# Antibody Fv variants against PTS sugar transporter subunit IIB

The target is PTS sugar transporter subunit IIB from Bacillota: MKIVLICYAGMSTSLLVNKMKKVAEERNLVLDIDAYAASEIHDVLDSVDVVLLGPQARYALNEVKKITDPKGIPAAVIDSVVYGLMNAKAVLDMALELIQNK

The starting Fv, with heavy (HC) and light (LC) chains each numbered sequentially, is: VH: QVQLVQSGAEVKKPGASVKVSCKASGYTFNIDSIHWVRQAPGQGLEWMGRILIVIDSTKYAPRLQDRVTMTRDTSTSTVYMELSSLRSEDTAVYYCARKDLKTGTFYWGQGTTVTVSS VL: DVVMTQSPLSLPVTLGQPASISCKSSQSVQYSDTISYLHWFQQRPGQSPRRLIYKASNRDSGVPDRFSGSGSGTDFTLKISRVEAEDVGVYYCMQTRHDPYTFGQGTRLEIK

Predicted starting complex, target first:
Amino acid sequence: MKIVLICYAGMSTSLLVNKMKKVAEERNLVLDIDAYAASEIHDVLDSVDVVLLGPQARYALNEVKKITDPKGIPAAVIDSVVYGLMNAKAVLDMALELIQNK
Amino acid sequence: QVQLVQSGAEVKKPGASVKVSCKASGYTFNIDSIHWVRQAPGQGLEWMGRILIVIDSTKYAPRLQDRVTMTRDTSTSTVYMELSSLRSEDTAVYYCARKDLKTGTFYWGQGTTVTVSS
Amino acid sequence: DVVMTQSPLSLPVTLGQPASISCKSSQSVQYSDTISYLHWFQQRPGQSPRRLIYKASNRDSGVPDRFSGSGSGTDFTLKISRVEAEDVGVYYCMQTRHDPYTFGQGTRLEIK
């Protein structure tokens, strides 16, 4: 399973991604988790199961959904409090809930 | 080979509770969801809820949410559905169904008959 | 709750002939312009349900190609191009777009 995070250009999410990878490892999950700038979205959506946007990348949600919706890939914006606290468990939980297709 | 084996048939009186087990084998038990679906005699299917195993996250049909609880035991690869305050209308076959989140494939248990009578 | 209405509720069919089952939802179950969260299940006599079609038109693994699904939004159809004896059972549509998930009433397919 592949989780993609979209960040605002010039911002780093590597700490959040690394924390999410640690949570996945603790849960014995084999997950591919990477972060990209919004400008890179067209190049990275092969075999993606879910796209999460940082709150500062909210402006890109509609453009991301134009690509993800036809492919059946859920896309959503991470809650700003969750993101600001680097709550990797909550972000990973959100990703897994979206993949479930409610 | 993926298998879901459910606990045996139960006969209960109104007001009691029932706890049905669903044991999984043949796959890694933690990245899936388990759905519960029931079928009253001669009736259609009713979705009761589901548990997302890895995060212990549950969602219940609003009609049942006050009486249903779904839990997991990852050490035994087992999910439980408990329904309380039983009524005669709860007489049904109860199915567990596993959805593999990666492939979307569904695997069904054999069903558990619960009979509620006075 | 989204009400799923199937027709017909009883479907006697001659072996080798086509069958068609309608499912209508009280609300749109469309996720996007091309994807609807509408699924079809088969329950053979005395057996657990089995998913046949997911997201309106995608056949599940191991499902014969004589089964096909179509439709979008609120109107959906399951077709069997040539009914075989093993197709006897009850067919349900199910939506997963809105909580709670809901099934249609079922369509009982029988051989004349």

All structures and effects come from comparing computed models of the complex, not from measurements.

## LC p.Tyr31Asn

The change LC p.Tyr31Asn, in CDR-L1, is predicted to impair binding relative to the starting design, which is retained. The tyrosine lies against target Asp69 and Gly72, whereas asparagine makes no consistent contact. Neighbouring LC Ser32 also loses its hydrogen bond to the target Asp69 backbone, suggesting that the ring both supplies contact and positions the loop.

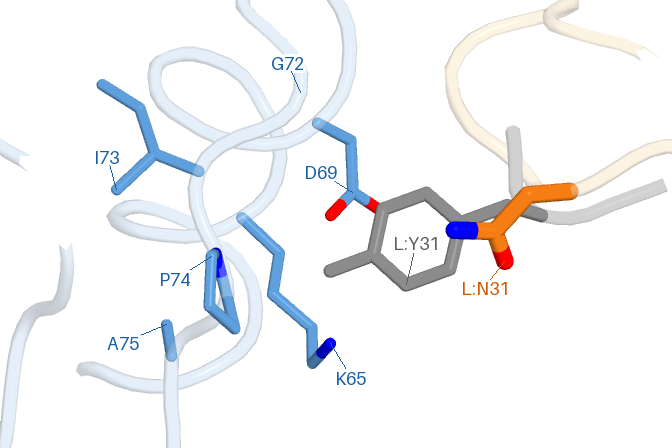
LC p.Tyr31Asn near target Asp69, Gly72 and Ile73, with the old side chain gray, the new one orange and target residues blue. Throughout, dashed lines are the polar contacts of just the one model drawn; the discussion ignores those that don't recur across predictions.

## HC p.Arg50Gly + LC p.Tyr101Ala

In silico, HC p.Arg50Gly + LC p.Tyr101Ala greatly underperforms the starting design and is dropped. HC Arg50, in CDR-H2, forms a salt bridge with target Glu97, while LC Tyr101, in CDR-L3, only grazes target Gln100 and Asn101. The variant cannot be placed reliably on the target. Losing the charge pair is the likelier cause, although this trial does not separate the changes.

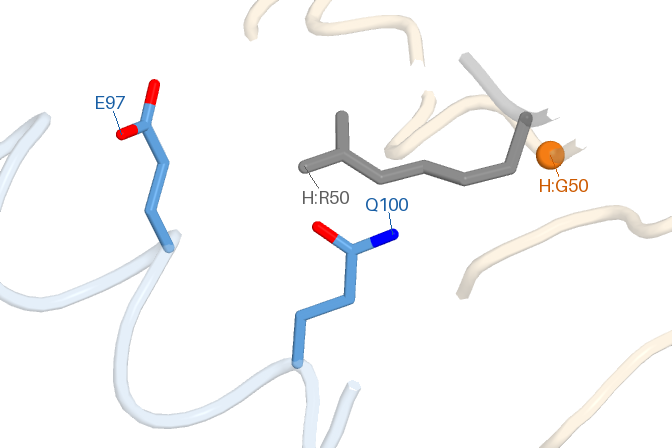
HC p.Arg50Gly beside target Glu97 and Gln100.

## HC p.Asn30Ile

HC p.Asn30Ile, in CDR-H1, is predicted to be deleterious and is not kept. Asparagine lightly contacts target Arg27, Asn28 and Leu29; isoleucine settles against that leucine. Such a hydrophobic pairing would ordinarily seem favorable, so the contacts do not explain the result.

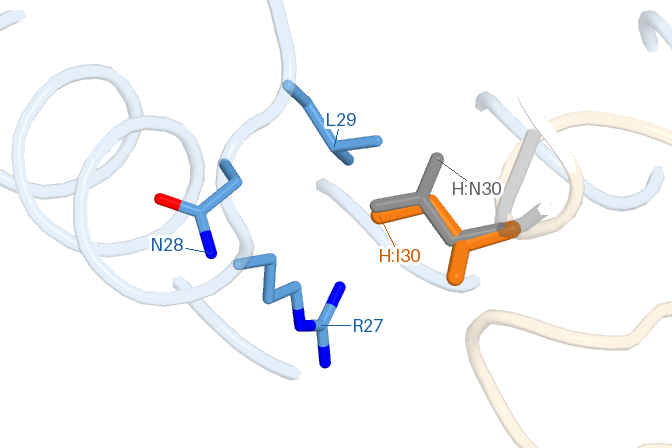
HC p.Asn30Ile with target Arg27, Asn28 and Leu29.

## HC p.Lys102Met + LC p.Tyr37Leu

With HC p.Lys102Met + LC p.Tyr37Leu, the Fv is less likely to bind, by the model, and the starting design stays. In CDR-H3, methionine loses the lysine's faint contact with target Met1. In CDR-L1, tyrosine skims target Asn101, and leucine is similarly peripheral, near target Asn101 and Lys102. HC Ile31 gains contact with target Leu96. These small shifts offer no clear explanation.

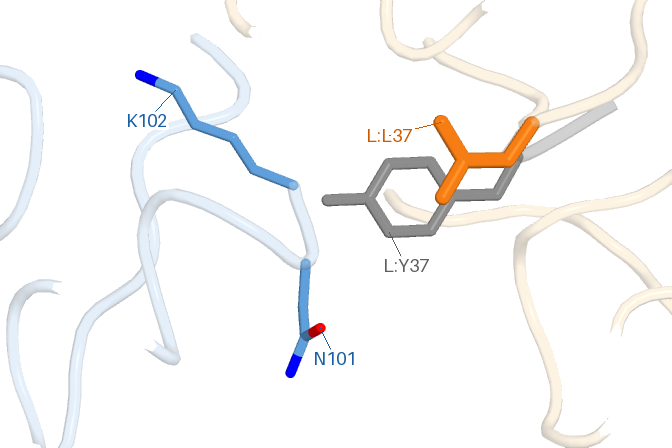
LC p.Tyr37Leu near target Asn101 and Lys102.

## HC p.Ser33Ala + LC p.Gln30Arg

HC p.Ser33Ala + LC p.Gln30Arg is predicted to improve binding and becomes the best design so far. In CDR-H1, serine hydrogen-bonds to target Gln100, and alanine does so through its backbone. HC His35 loses its bond to that glutamine, while HC Ile31 gains a backbone bond to it and a contact with target Leu96. The small side chain may let the glutamine amide settle against the loop's main chain.

Neither residue at LC position 30 engages the target consistently, but LC Ile35, also in CDR-L1, now meets target Lys71. Either change could account for the gain.

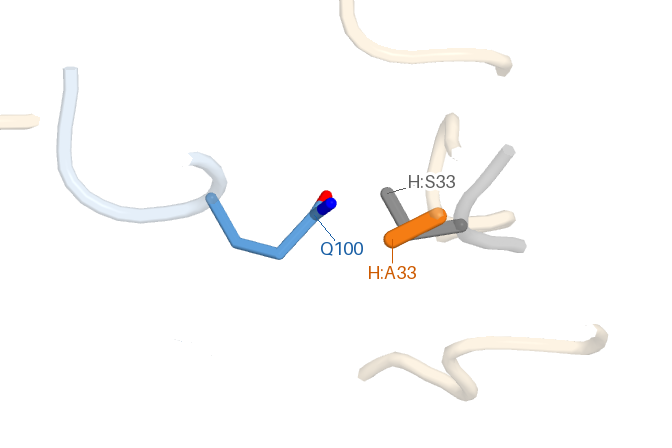
HC p.Ser33Ala beside target Gln100.

## HC p.Ile31Val

HC p.Ile31Val is predicted to be neutral relative to the best design so far, and isoleucine stays. Both CDR-H1 residues rest against target Met1, Leu29 and Leu96 and form a backbone hydrogen bond to target Gln100. This hydrophobic patch apparently accepts a branched side chain one carbon smaller.

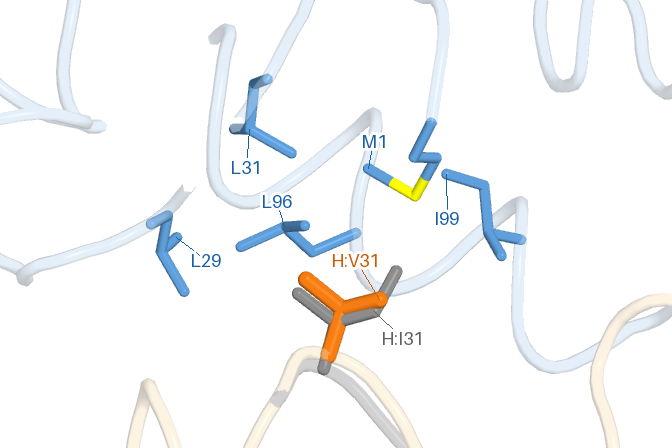
HC p.Ile31Val among target Met1, Leu29, Leu96 and Ile99.

## HC p.Leu101Tyr + LC p.Tyr101Leu

The pair HC p.Leu101Tyr + LC p.Tyr101Leu outperforms the best design so far in silico, and both changes are carried forward. In CDR-H3, leucine contacts target Ile99 and Gln100. Tyrosine instead spans target Met1, Asp49 and Ile99 and hydrogen-bonds to the Met1 backbone. A ring with a polar tip plausibly suits this mixed surface. In CDR-L3, leucine gives up only a marginal contact with target Gln100, though its contribution is not isolated.

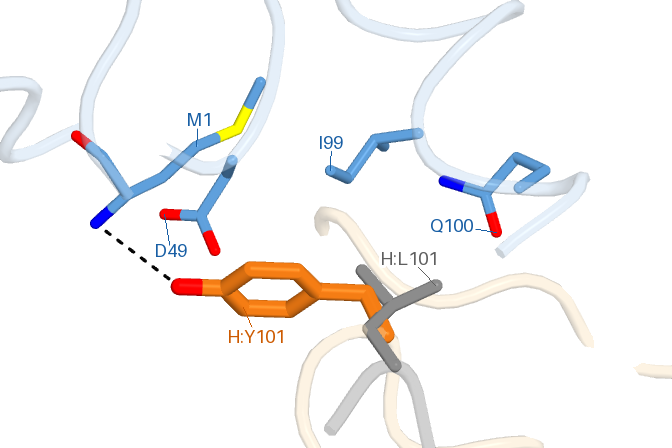
HC p.Leu101Tyr with target Met1, Asp49, Ile99 and Gln100.

## HC p.Arg50Asn + LC p.Tyr31Asn

HC p.Arg50Asn + LC p.Tyr31Asn is predicted to diminish binding sharply and is discarded. Beforehand, the arginine pairs with target Glu97, and the tyrosine contacts target Asp69 and Gly72 while bonding to the target Ile73 backbone. Afterwards, the model finds no dependable arrangement of the complex. Asparagine supplies neither charge nor ring, so the changes probably weaken two separate anchors.

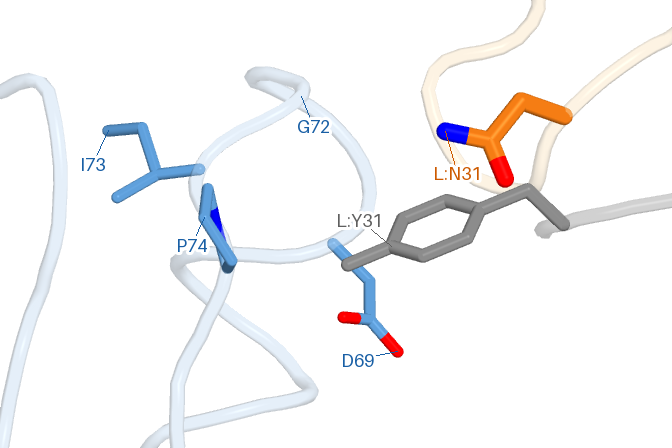
LC p.Tyr31Asn near target Asp69, Gly72, Ile73 and Pro74.

## HC p.Leu52Tyr + LC p.Tyr37Glu

By the model, HC p.Leu52Tyr + LC p.Tyr37Glu is far less likely to bind, and neither change is kept. The CDR-H2 tyrosine contacts target Glu97 and Gln100, as leucine does. In CDR-L1, tyrosine lies against target Lys102, which glutamate scarcely reaches despite its complementary charge.

Elsewhere, HC Tyr101 loses its bond to the target Met1 backbone and LC Tyr31 leaves target Asp69. HC Asp32 gains a hydrogen bond to target Gln100, and HC Ile55 meets target Leu96. This pattern suggests an unfavorable shift of the interface, which either change could cause.

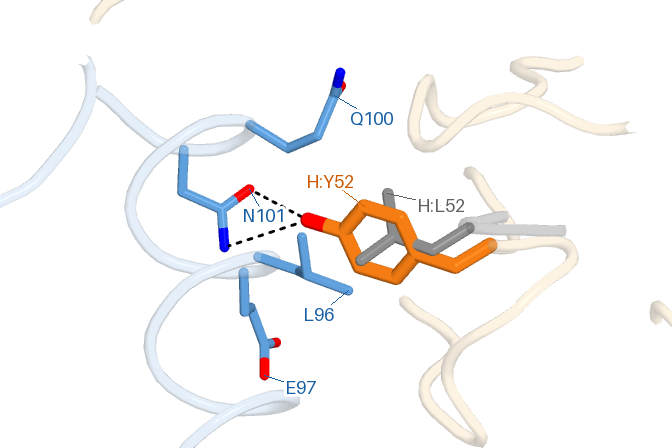
HC p.Leu52Tyr beside target Leu96, Glu97 and Gln100.

## HC p.Asp32Gln + LC p.Ser32His

Combining HC p.Asp32Gln + LC p.Ser32His is predicted to impair binding, so the best design so far stands. In CDR-H1, aspartate and glutamine both merely brush target Gln100. In CDR-L1, histidine stays against target Asp69 but lacks serine's hydrogen bond to its backbone. LC Thr34 bonds there instead, while HC Ala33 and LC Tyr31 gain packing with target Gln100 and Ile73, respectively. These additions may not compensate for losing the compact serine.

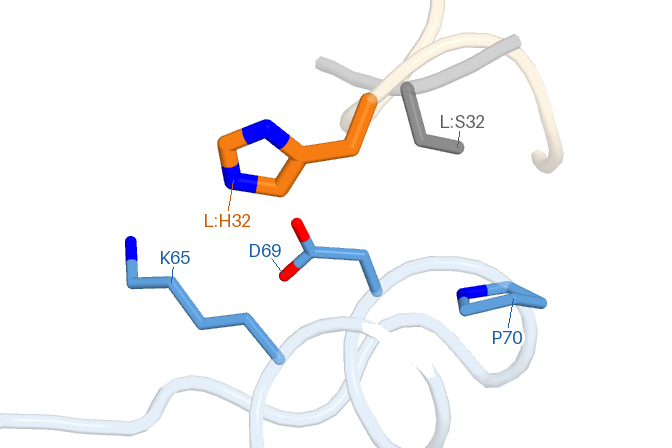
LC p.Ser32His with target Lys65, Asp69 and Pro70.

## HC p.Lys99Asn + HC p.Tyr101Asn

HC p.Lys99Asn + HC p.Tyr101Asn is predicted to be strongly deleterious and is set aside. The lysine lightly contacts target Gln100 and Lys102, and the tyrosine covers target Met1, Asp49 and Ile99, bonding to the Met1 backbone. Neither asparagine maintains a contact, which suggests that the shorter side chains disengage this part of CDR-H3.

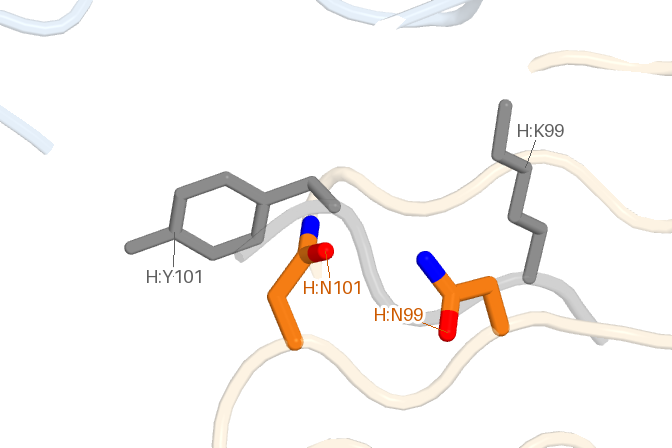
HC p.Lys99Asn + HC p.Tyr101Asn, with the old binder overlaid on the new pose and no target residue near enough to draw.

## HC p.Arg50Thr

On its own, HC p.Arg50Thr underperforms by a wide margin in silico, and arginine is retained. Short, neutral threonine cannot reproduce the salt bridge to target Glu97, and the modelled placement becomes uncertain. This trial isolates the position and supports the inference that the glycine and asparagine variants also suffer from losing the charge pair.

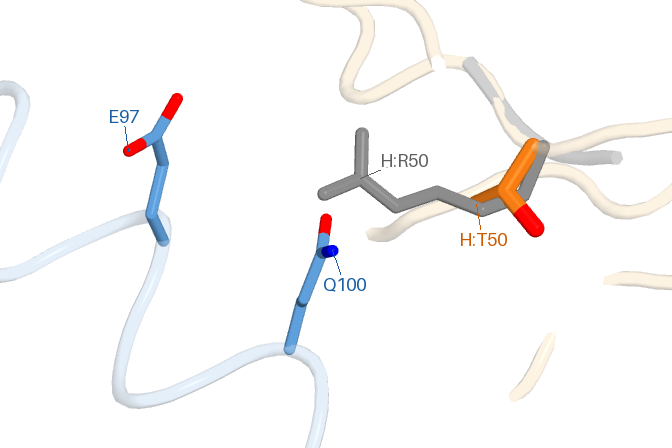
HC p.Arg50Thr near target Glu97 and Gln100.

## HC p.Leu52Arg

HC p.Leu52Arg is predicted to impair binding severely and is not adopted. Leucine fits against target Glu97 and Gln100; with arginine, no reliable complex emerges. A nearby glutamate might seem to invite a positive charge, but HC Arg50 already pairs with it. Crowding is a possible cause that would also fit the earlier tyrosine variant, with charge repulsion perhaps adding to it here.

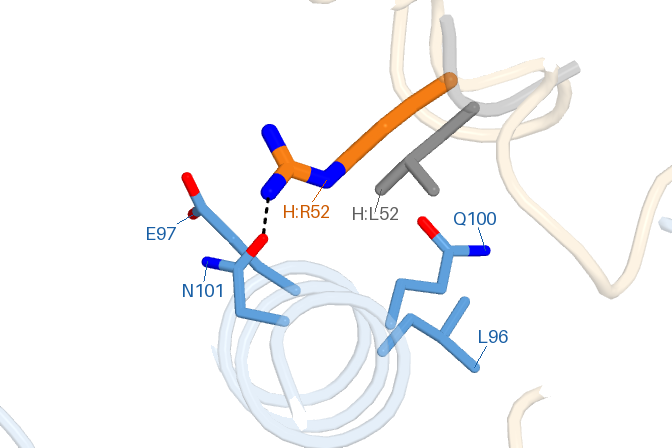
HC p.Leu52Arg with target Leu96, Glu97, Gln100 and Asn101.

## HC p.Tyr101Asn

The single change HC p.Tyr101Asn is predicted to diminish binding, so tyrosine remains. Asparagine still reaches target Ile99 but loses target Met1 and Asp49, including the backbone hydrogen bond. Polarity without the ring's reach appears insufficient. The penalty is smaller than with HC p.Lys99Asn added, implying that HC Lys99 matters despite its light contacts.

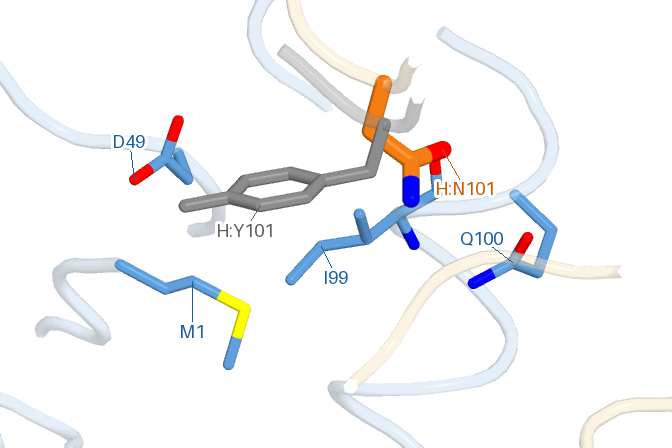
HC p.Tyr101Asn among target Met1, Asp49, Ile99 and Gln100.

## HC p.Ile53Pro

HC p.Ile53Pro is predicted to boost binding and is carried forward. Neither residue at this CDR-H2 position has a persistent target contact, but HC Ile31 now also reaches target Ile99. Proline restricts the backbone and may favor a loop shape that seats nearby residues better, although the contacts do not establish this.

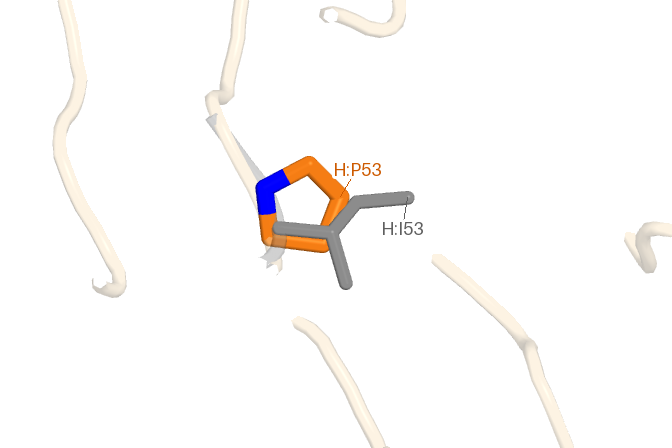
HC p.Ile53Pro, with no target residue near enough to draw.

## HC p.Ile31Val + HC p.Ile55Ala

HC p.Ile31Val + HC p.Ile55Ala roughly matches the best design so far in silico and is not kept. Valine preserves the contacts with target Met1, Leu29, Leu96 and Ile99 and the backbone bond to target Gln100. In CDR-H2, HC Ile55 lies against target Asp93 and Glu97, whereas alanine only grazes target Arg27 and Asp93. HC Val54 gains a backbone hydrogen bond to target Arg27, and HC Leu52 loses contact with target Gln100. These differences may offset one another.

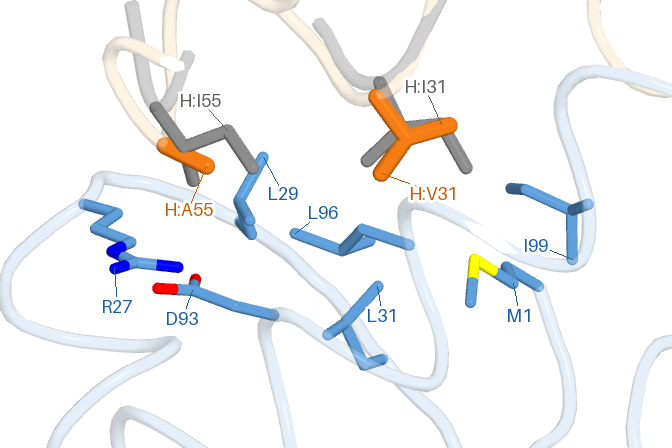
HC p.Ile31Val + HC p.Ile55Ala with target Met1, Arg27, Leu29, Asp93, Leu96 and Ile99.

## Final design and target preferences

The overall best design carries HC p.Ser33Ala + HC p.Ile53Pro + HC p.Leu101Tyr + LC p.Gln30Arg + LC p.Tyr101Leu. It far outperforms the starting design in silico, and its interface is modelled with confidence.

Its sequence is: VH: QVQLVQSGAEVKKPGASVKVSCKASGYTFNIDAIHWVRQAPGQGLEWMGRILPVIDSTKYAPRLQDRVTMTRDTSTSTVYMELSSLRSEDTAVYYCARKDYKTGTFYWGQGTTVTVSS VL: DVVMTQSPLSLPVTLGQPASISCKSSQSVRYSDTISYLHWFQQRPGQSPRRLIYKASNRDSGVPDRFSGSGSGTDFTLKISRVEAEDVGVYYCMQTRHDPLTFGQGTRLEIK

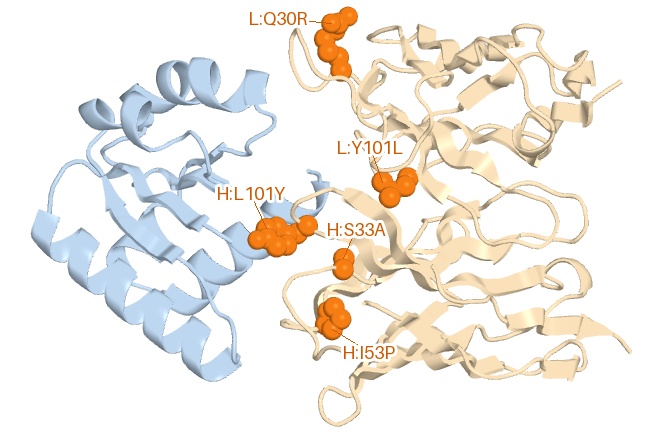
The final complex, with the target pale blue, the binder pale orange and side chains that differ from the start as orange spheres.

The predictions favor a binder centred on the target helix bearing Leu96, Glu97, Ile99 and Gln100. Target Glu97 calls for arginine at HC 50, supported by a hydrogen bond from HC Ser57 and a moderately sized hydrophobic residue, leucine, at HC 52. The adjacent hydrophobic patch takes isoleucine or valine at HC 31, while target Gln100 bonds to the CDR-H1 backbone, with a small alanine at HC 33. Proline is favored at HC 53, and HC 55 appears to tolerate less bulk.

Around this core, the model favors tyrosine at HC 101 to span target Met1, Asp49 and Ile99. It also favors lysine at HC 99, which bonds to the target Lys102 backbone in the final complex, where HC Lys102 forms a salt bridge with target Asp49. Near target Asp69 and Gly72, the preference is for tyrosine at LC 31 and probably serine at LC 32.

The predictions argue against removing the charge at HC 50, placing arginine or possibly other large residues at HC 52, shortening either contact tyrosine to asparagine, or introducing isoleucine at HC 30.